Redesigning a helical minibinder against adenylyl-sulfate kinase

An arginine on a helix of bacterial adenylyl-sulfate kinase, able both to pack and to pair with an acid, marked the site addressed by this 64-residue minibinder. All complexes described here were models, and every outcome was a prediction rather than a measurement.

Target sequence: MKRASIFWFTGLSGAGKTTIALGVRKALQQVGLSVAIFDGDDIRSRLHRDLGFSPEDIRLNNKLIAELCATEREYYDVILVPIISPFDDSRRAARKLLAPDFYEIHCDARLDVVVSRDTKGLYDRAYSGALDNMIGVSPDTPYEKPLNPDLRIDTSAMPVQGAVDLMRHFVSSKTKLEDNEKV

Starting binder: MSEEERERKRRHSIKRAEKIIEEIKRLVEMLKSGKASDEEVKSLYLLIVLMVSFLVDYVRDYLS

Modelled complex:
């Protein structure tokens, strides 16, 4: 029975979290590891819009994903969780549930950089007033930077492949492996 | 995909589905206990919805 190491991302929308997670999964699968990705957009889709973006709903979404990780971790070598996770108390609660082998990954991008990228159009909608509760924009949903992340990736200052390589190395160093990893 | 690989993946899909069913049953028992607060009931409902969505995926994987 496997027991996945959990890599819990935190960072602003547009900070590159999902892109990094997809690149890492591809690389790890090539060496025979089983990897799950629990993407925040996918989880919200599965819940049929039963959760909004209030602070309470953001916390509940994070709790549900942590409980999903606890249930599913026996089927994977690695679980990657590319979500915003803006609140420190949510990240601490997830660590309490999932430790040992829980790692907090800060995808650190400046607000001005993610606003200029605006890959999902969310920042445009937030600043025009078409979207409420945008994390890092709305005063009710601030982004609380982690003080002591297990890894910090400066996604404003490095190419996407560099970020993937850094994350892959970190994941490999923290994942319990059998003899096939010695190559 | 070889026939042996397909059979192994089917057994794996069934084991994952059985595990999810056990989790759903446990969550329903928590609802039946009558001890959950209104906030806890909402949390249990949403977790059940999420678990059912993964159960559907695991059964669908058996068919592929």
């Amino acid at each position: 029975m496997k027991r996945a190491s959990i890599f819990w991302f935190t960072g602003l929308s547009g900070a590159g979290k999902t892109t990094i997670a997809l690149g890492v999964r591809k690389a790890l699968q090539q060496v025979g590891l089983s990897v799950a990705i629990f993407d925040g957009d996918d989880i919200r889709s599965r819940l049929h819009r039963d959760l909004g973006f209030s602070p309470e709903d953001i916390r509940l979404n994070n709790k549900l994903i942590a409980e999903l990780c606890a249930t599913e971790r026996e089927y994977y070598d690695v679980i990657l969780v590319p979500i915003i996770s803006p609140f420190d108390d949510s990240r601490r609660a997830a660590r309490k549930l999932l430790a040992p082998d829980f790692y907090e990954i800060h995808c650190d991008a400046r607000l001005d950089v993610v606003v200029s990228r605006d890959t999902k159009g969310l920042y445009d909608r937030a600043y025009s007033g078409a979207l409420d509760n945008m994390i890092g924009v709305s005063p009710d949903t601030p982004y609380e930077k982690p003080l002591n992340p297990d890894l910090r990736i400066d996604t404003s200052a490095m190419p996407v492949q560099g970020a993937v390589d850094l994350m892959r190395h970190f994941v490999s160093s923290k994942t319990k492996l059998e003899d096939n990893e010695k190559v | 995909m070889s026939e042996e690989e397909r059979e192994r993946k089917r057994r794996h899909s069934i084991k994952r589905a059985e595990k999810i069913i056990e989790e759903i049953k446990r969550l329903v028992e928590m609802l039946k206990s009558g001890k959950a607060s209104d906030e806890e009931v909402k949390s249990l409902y949403l977790l059940i919805v999420l678990m059912v969505s993964f159960l559907v995926d695991y059964v669908r994987d058996y068919l592929s």

That arginine, the target's R46, met S53 and D57 on the binder's second helix. The same helix laid L46, L47, L50 and F54 against a largely hydrophobic surface, while the first helix reached the target's T71, E72, E74, Y75 and Y76. Each candidate was built on the parent sequence, meaning the best design so far, and compared with it.

(1) With E7R/L47F, the modelled interface improved. The binder's L47 had packed against the target's L64 and E67, and the larger phenylalanine reached L68 as well. Binder S43 gained a hydrogen bond to target K63, while E23 and M51 lost contact with target T71. Position 7 had no lasting contact before or after. Fuller hydrophobic coverage may have helped, but neither replacement was tested alone. Both entered the parent sequence.

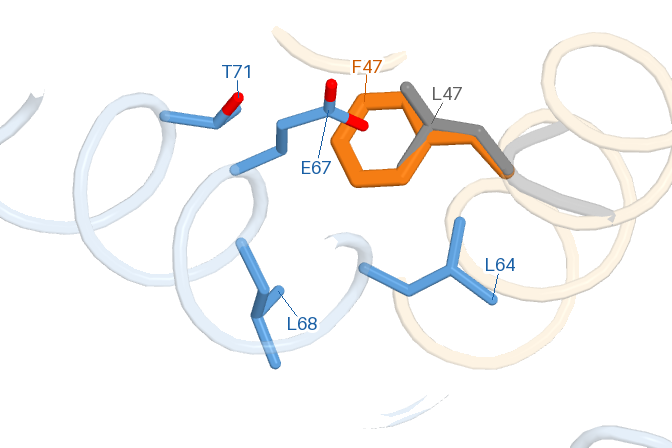
L47F is shown with the old side chain in gray, the new one in orange, and target residues L64, E67, L68 and T71 in blue. These views use one predicted model apiece and draw its polar contacts as dashes; some don't hold up in repeat predictions, and the text doesn't count them.

(2) I20L/L46E came out behind in the prediction. Binder L46 had rested on the target's D50, L51, L60 and L64. Glutamate kept only L64 and hydrogen-bonded to the backbone of target H48 and R49, and binder K42 lost its salt bridge to target D57. Position 20 only grazed the target either way. New hydrogen bonds probably could not repay placing a charge among leucines. The parent sequence was retained.

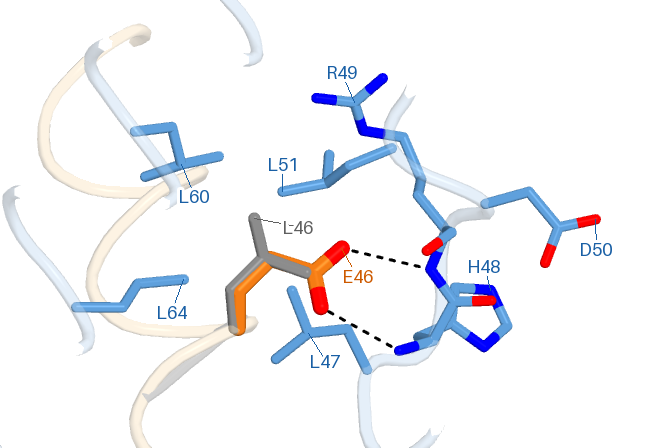
L46E is shown near target residues D50, L51, L60 and L64.

(3) L55F was predicted to be helpful. Neither side chain held a steady contact with the target, so direct contact did not explain the gain. Elsewhere, binder H12, L46 and F47 picked up packing on target Y75, L47 and T71, respectively, while R16, K19 and K42 each lost a contact. The ring may have adjusted how the binder's helices sat. It was carried forward.

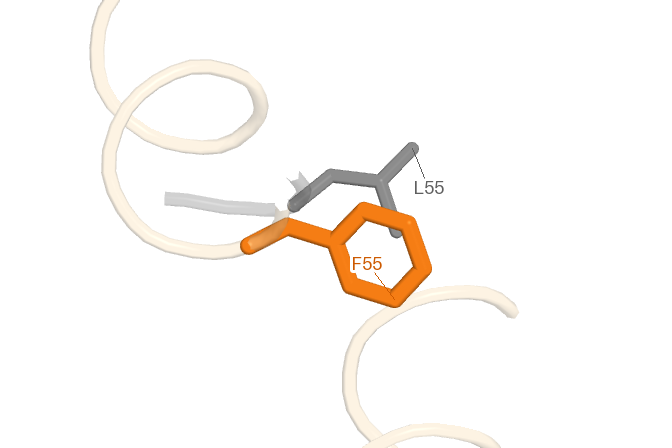
L55F is shown with no target residue near enough to be drawn.

(4) Under K25E/F54I/Y58H, the modelled interaction became much weaker. Binder F54 had packed against the target's F38, I43, R46 and L68, whereas isoleucine reached only L68. Histidine lost the packing and hydrogen bond that Y58 had made with target E72, and position 25 stayed off the interface. With two aromatic contacts disturbed together, the blame could not be divided, and nothing was kept.

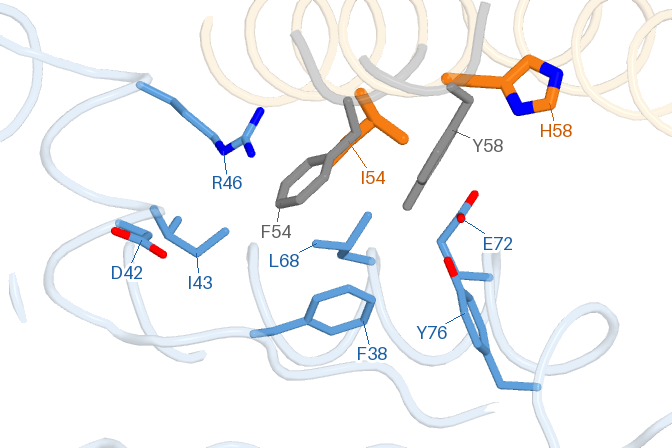
F54I and Y58H are shown with target residues including F38, I43, R46, L68 and E72.

(5) F54I alone sharply reduced predicted binding. The model no longer placed the binder on the target with confidence, so there were no reliable new contacts to read. Isoleucine is hydrophobic but shorter and branched near the backbone, and it probably could not span the pocket from target F38 to L68 as a flat ring did. F54 stayed.

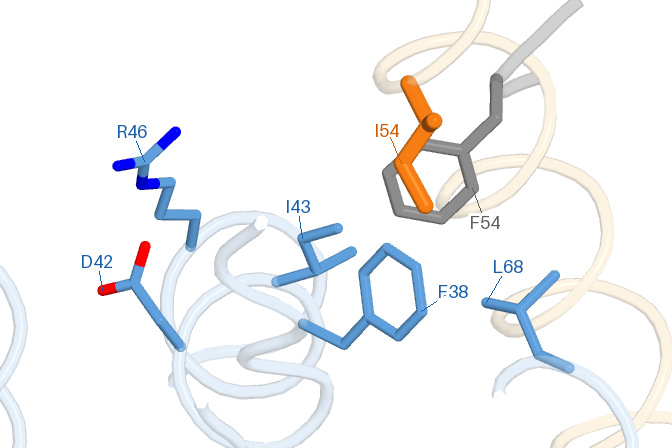
F54I is shown beside target residues F38, I43, R46 and L68.

(6) The modelled interface deteriorated greatly with S53W/D57Y/Y58W. Binder S53 had hydrogen-bonded to target R46, and binder D57 had formed a salt bridge with it. The binder now took a different pose, with W53 on the target's L64, E67 and L68, Y57 on its L60, and W58 only brushing its D57. Bulky rings in place of the arginine's polar partners plausibly displaced the helix. The candidate was dropped.

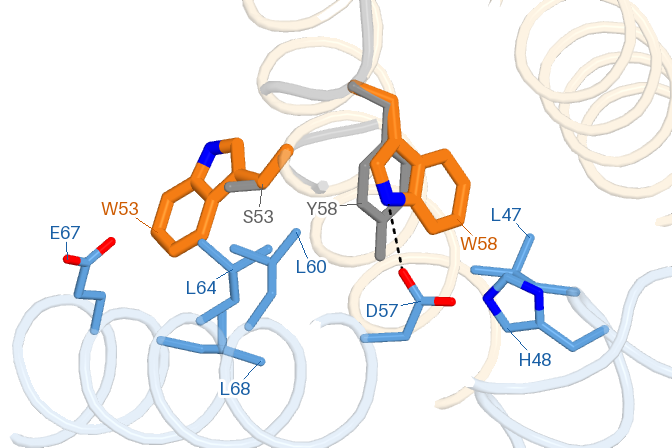
S53W and Y58W are shown near target D57, L60, L64, E67 and L68, with the old binder superimposed on the new pose.

(7) Y45F left predicted binding essentially unchanged. In the parent sequence, the binder's tyrosine made only marginal contact with target D50, and phenylalanine made no steady contact. The hydroxyl apparently contributed little at this edge of the site. Y45 was retained.

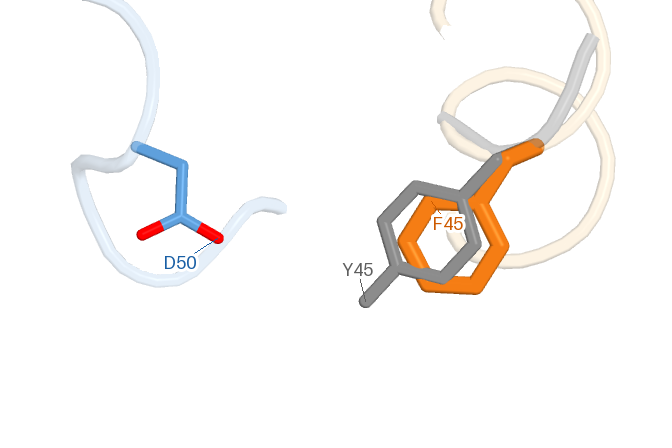
Y45F is shown next to target D50.

(8) K25E/F54I fell far behind in the prediction. Isoleucine touched the target's F38 and L68 but missed I43 and R46, and position 25 again had no lasting contact. Binder S43 lost its hydrogen bond and L46 lost some packing, although R16 and K42 regained polar contacts. Since F54I had been damaging alone, it was the likely cause. Neither replacement was kept.

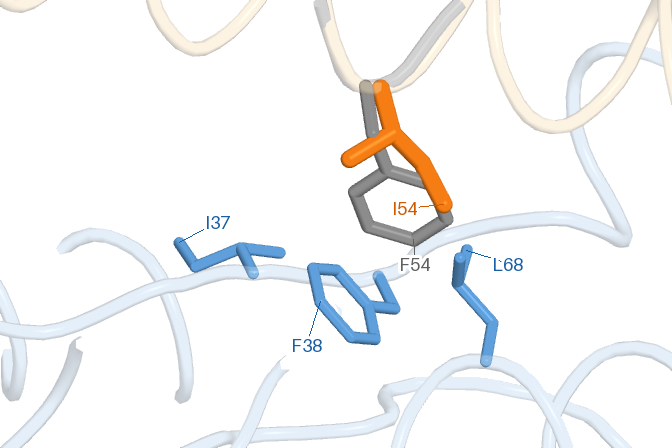
F54I is shown near target I37, F38 and L68, with the old binder superimposed on the new pose.

(9) V49N/F54D was predicted to be very harmful. Aspartate gave up all of the ring's packing and brought a negative charge close to the target's E72. Asparagine scarcely reached target L47, against which binder V49 had packed. Both replacements put polar groups where hydrophobic ones had been, and charge repulsion probably added to the cost. The parent sequence stood.

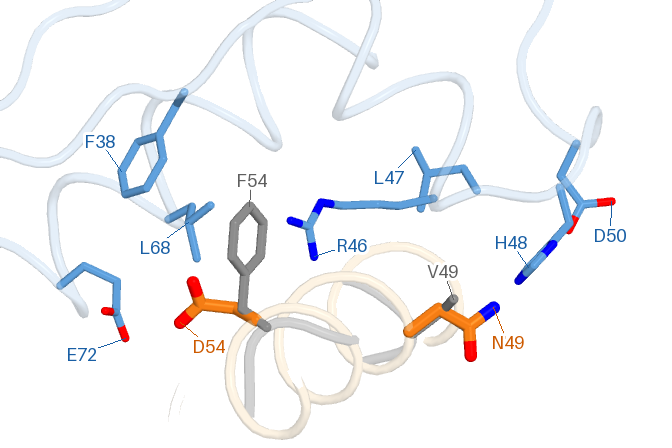
F54D and V49N are shown with target residues including F38, L47, L68 and E72.

(10) With R16K/Y58K, the modelled interaction got weaker. Lysine at binder position 16 preserved both the salt bridge to target E72 and the packing on Y75. Lysine at 58 hydrogen-bonded to target Y76 but lost the tyrosine's contacts with E72. That made position 58 the more visible suspect, though the two were not separated. Both were discarded.

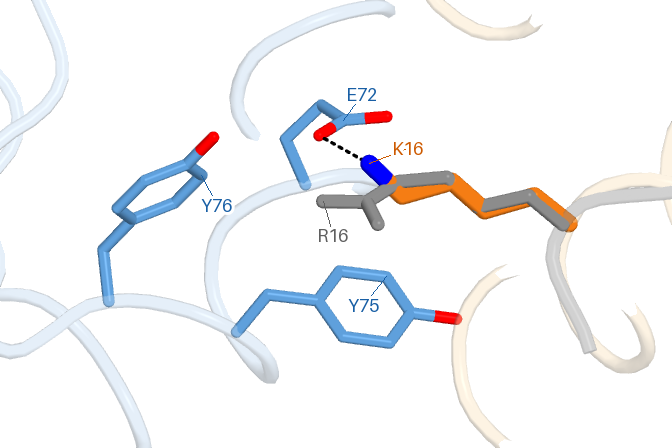
R16K is shown with target residues E72, Y75 and Y76.

(11) Predicted binding was greatly reduced by L50V/S53D/F54G. Valine kept the target's L47 and L68 but no longer reached I43 or R46, and glycine left the pocket at target F38 empty. Binder D53 did form a salt bridge with target R46. Any benefit from it was apparently outweighed by the lost packing, and perhaps by glycine's tendency to loosen a helix. None was adopted.

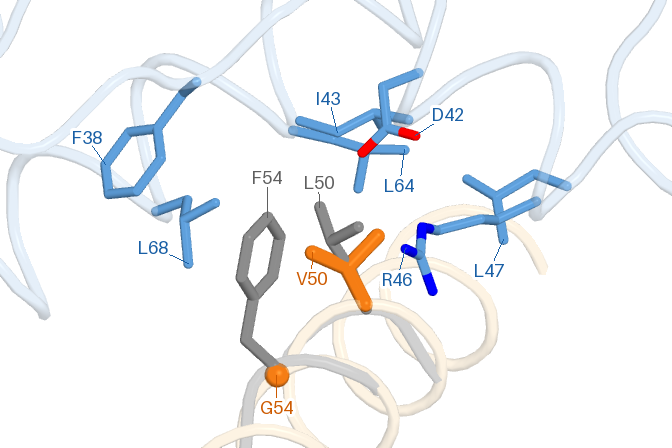
L50V and F54G are shown with target residues including F38, I43, R46, L47 and L68.

(12) S13L/V28D/V49I came out ahead in the prediction. Binder positions 13 and 28 had no steady target contact before or after. Isoleucine at 49 packed on target L47 as valine had, and binder K19 gained packing on target T71. These modest differences did not clearly explain the gain or single out a replacement. All three joined the parent sequence.

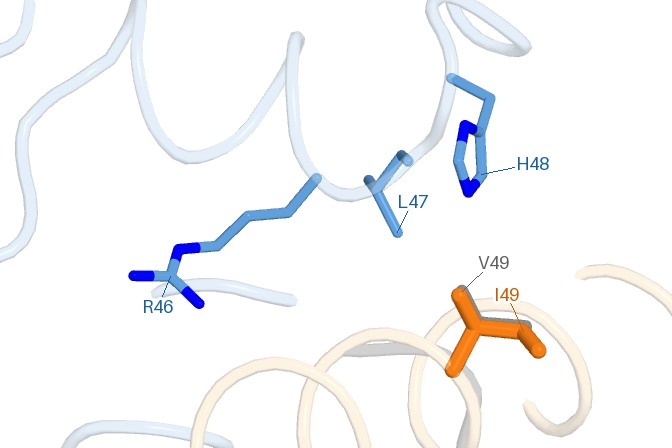
V49I is shown beside target residues R46, L47 and H48.

(13) S43A was predicted to be harmless, though it brought no gain. The binder's serine had hydrogen-bonded to target K63, while alanine only skimmed L60, K63 and L64. Binder Y45 gained a hydrogen bond to target D50, and L46 lost contact with target L51. The bond to K63 thus seemed dispensable, but the parent sequence kept S43.

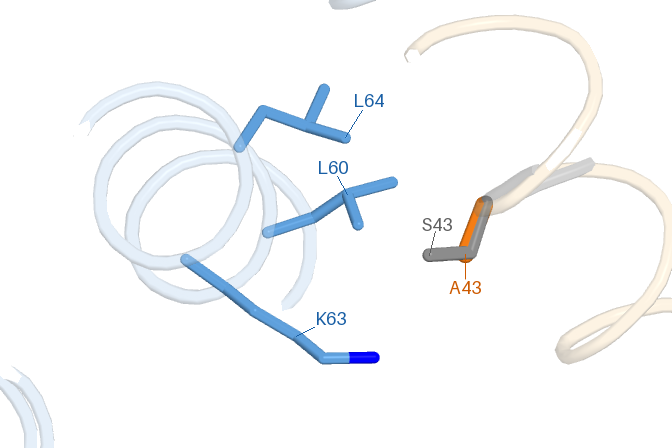
S43A is shown near target residues L60, K63 and L64.

(14) The modelled interface held level with I49V/F54Y/Y58H. Tyrosine at binder position 54 reproduced the packing on the target's F38, I43, R46 and L68, and valine still met target L47. Histidine at 58 gave up hydrogen bonds to target E72 and Y76. This suggested that the pocket accepted either ring, and that Y58H had not been the main problem in candidate 4. The parent sequence did not change.

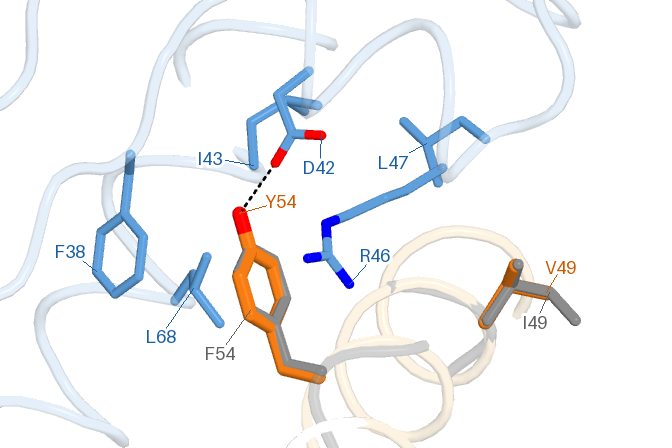
F54Y and I49V are shown with target residues including F38, I43, R46, L47 and L68.

(15) L46M/F47L made no appreciable difference to predicted binding. Methionine kept the leucine's contacts with target D50, L51 and L64 and added target L47. Leucine at binder position 47 retained only target E67, losing L64, L68 and T71, and binder L50 also shed some packing. Methionine may have offset those losses, or the ring at 47 may have mattered less than its contacts implied. Neither replacement was carried forward.

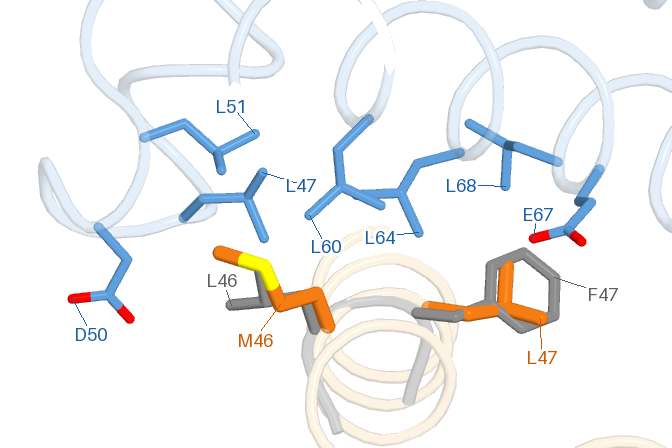
L46M and F47L are shown with target residues including L47, D50, L51, L64, E67 and L68.

Candidate 12 was the best design overall. It carried E7R/S13L/V28D/L47F/V49I/L55F and came out far ahead of the starting binder in the prediction, with a confidently modelled interface.

Final binder: MSEEERRRKRRHLIKRAEKIIEEIKRLDEMLKSGKASDEEVKSLYLFIILMVSFFVDYVRDYLS

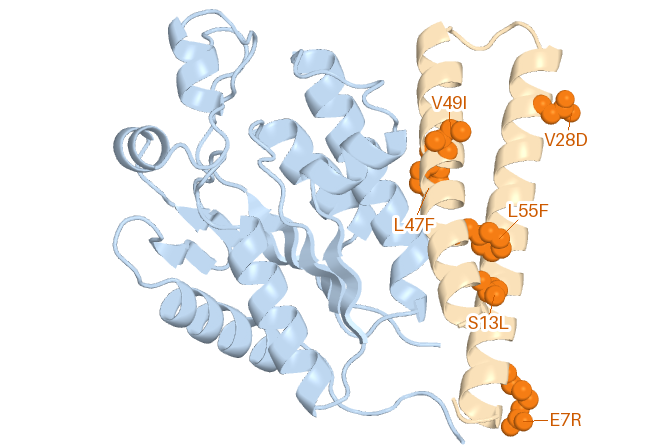
The final complex is shown with the target in pale blue, the binder in pale orange, and side chains that differ from the start as orange spheres.

Above all, the predictions favored an aromatic ring at binder position 54, phenylalanine or tyrosine, against the target's F38, I43, R46 and L68. Every candidate with isoleucine, aspartate or glycine there fared far worse. Around that ring, they favored hydrophobic side chains: leucine or methionine at 46, leucine at 50, isoleucine or valine at 49, and phenylalanine at 47, where leucine was tolerated alongside M46. F55 helped without steady contact with the target.

The best models also gave target R46 small polar partners, the binder's S53 and D57, and met target E72 with R16 and Y58, although these preferences rested on combined replacements. The hydroxyls at binder positions 43 and 45 appeared optional. The predictions argued against an acid on the target's hydrophobic surface, against crowding positions 53, 57 and 58 with larger rings together, and against trading central packing for an extra hydrogen bond or salt bridge.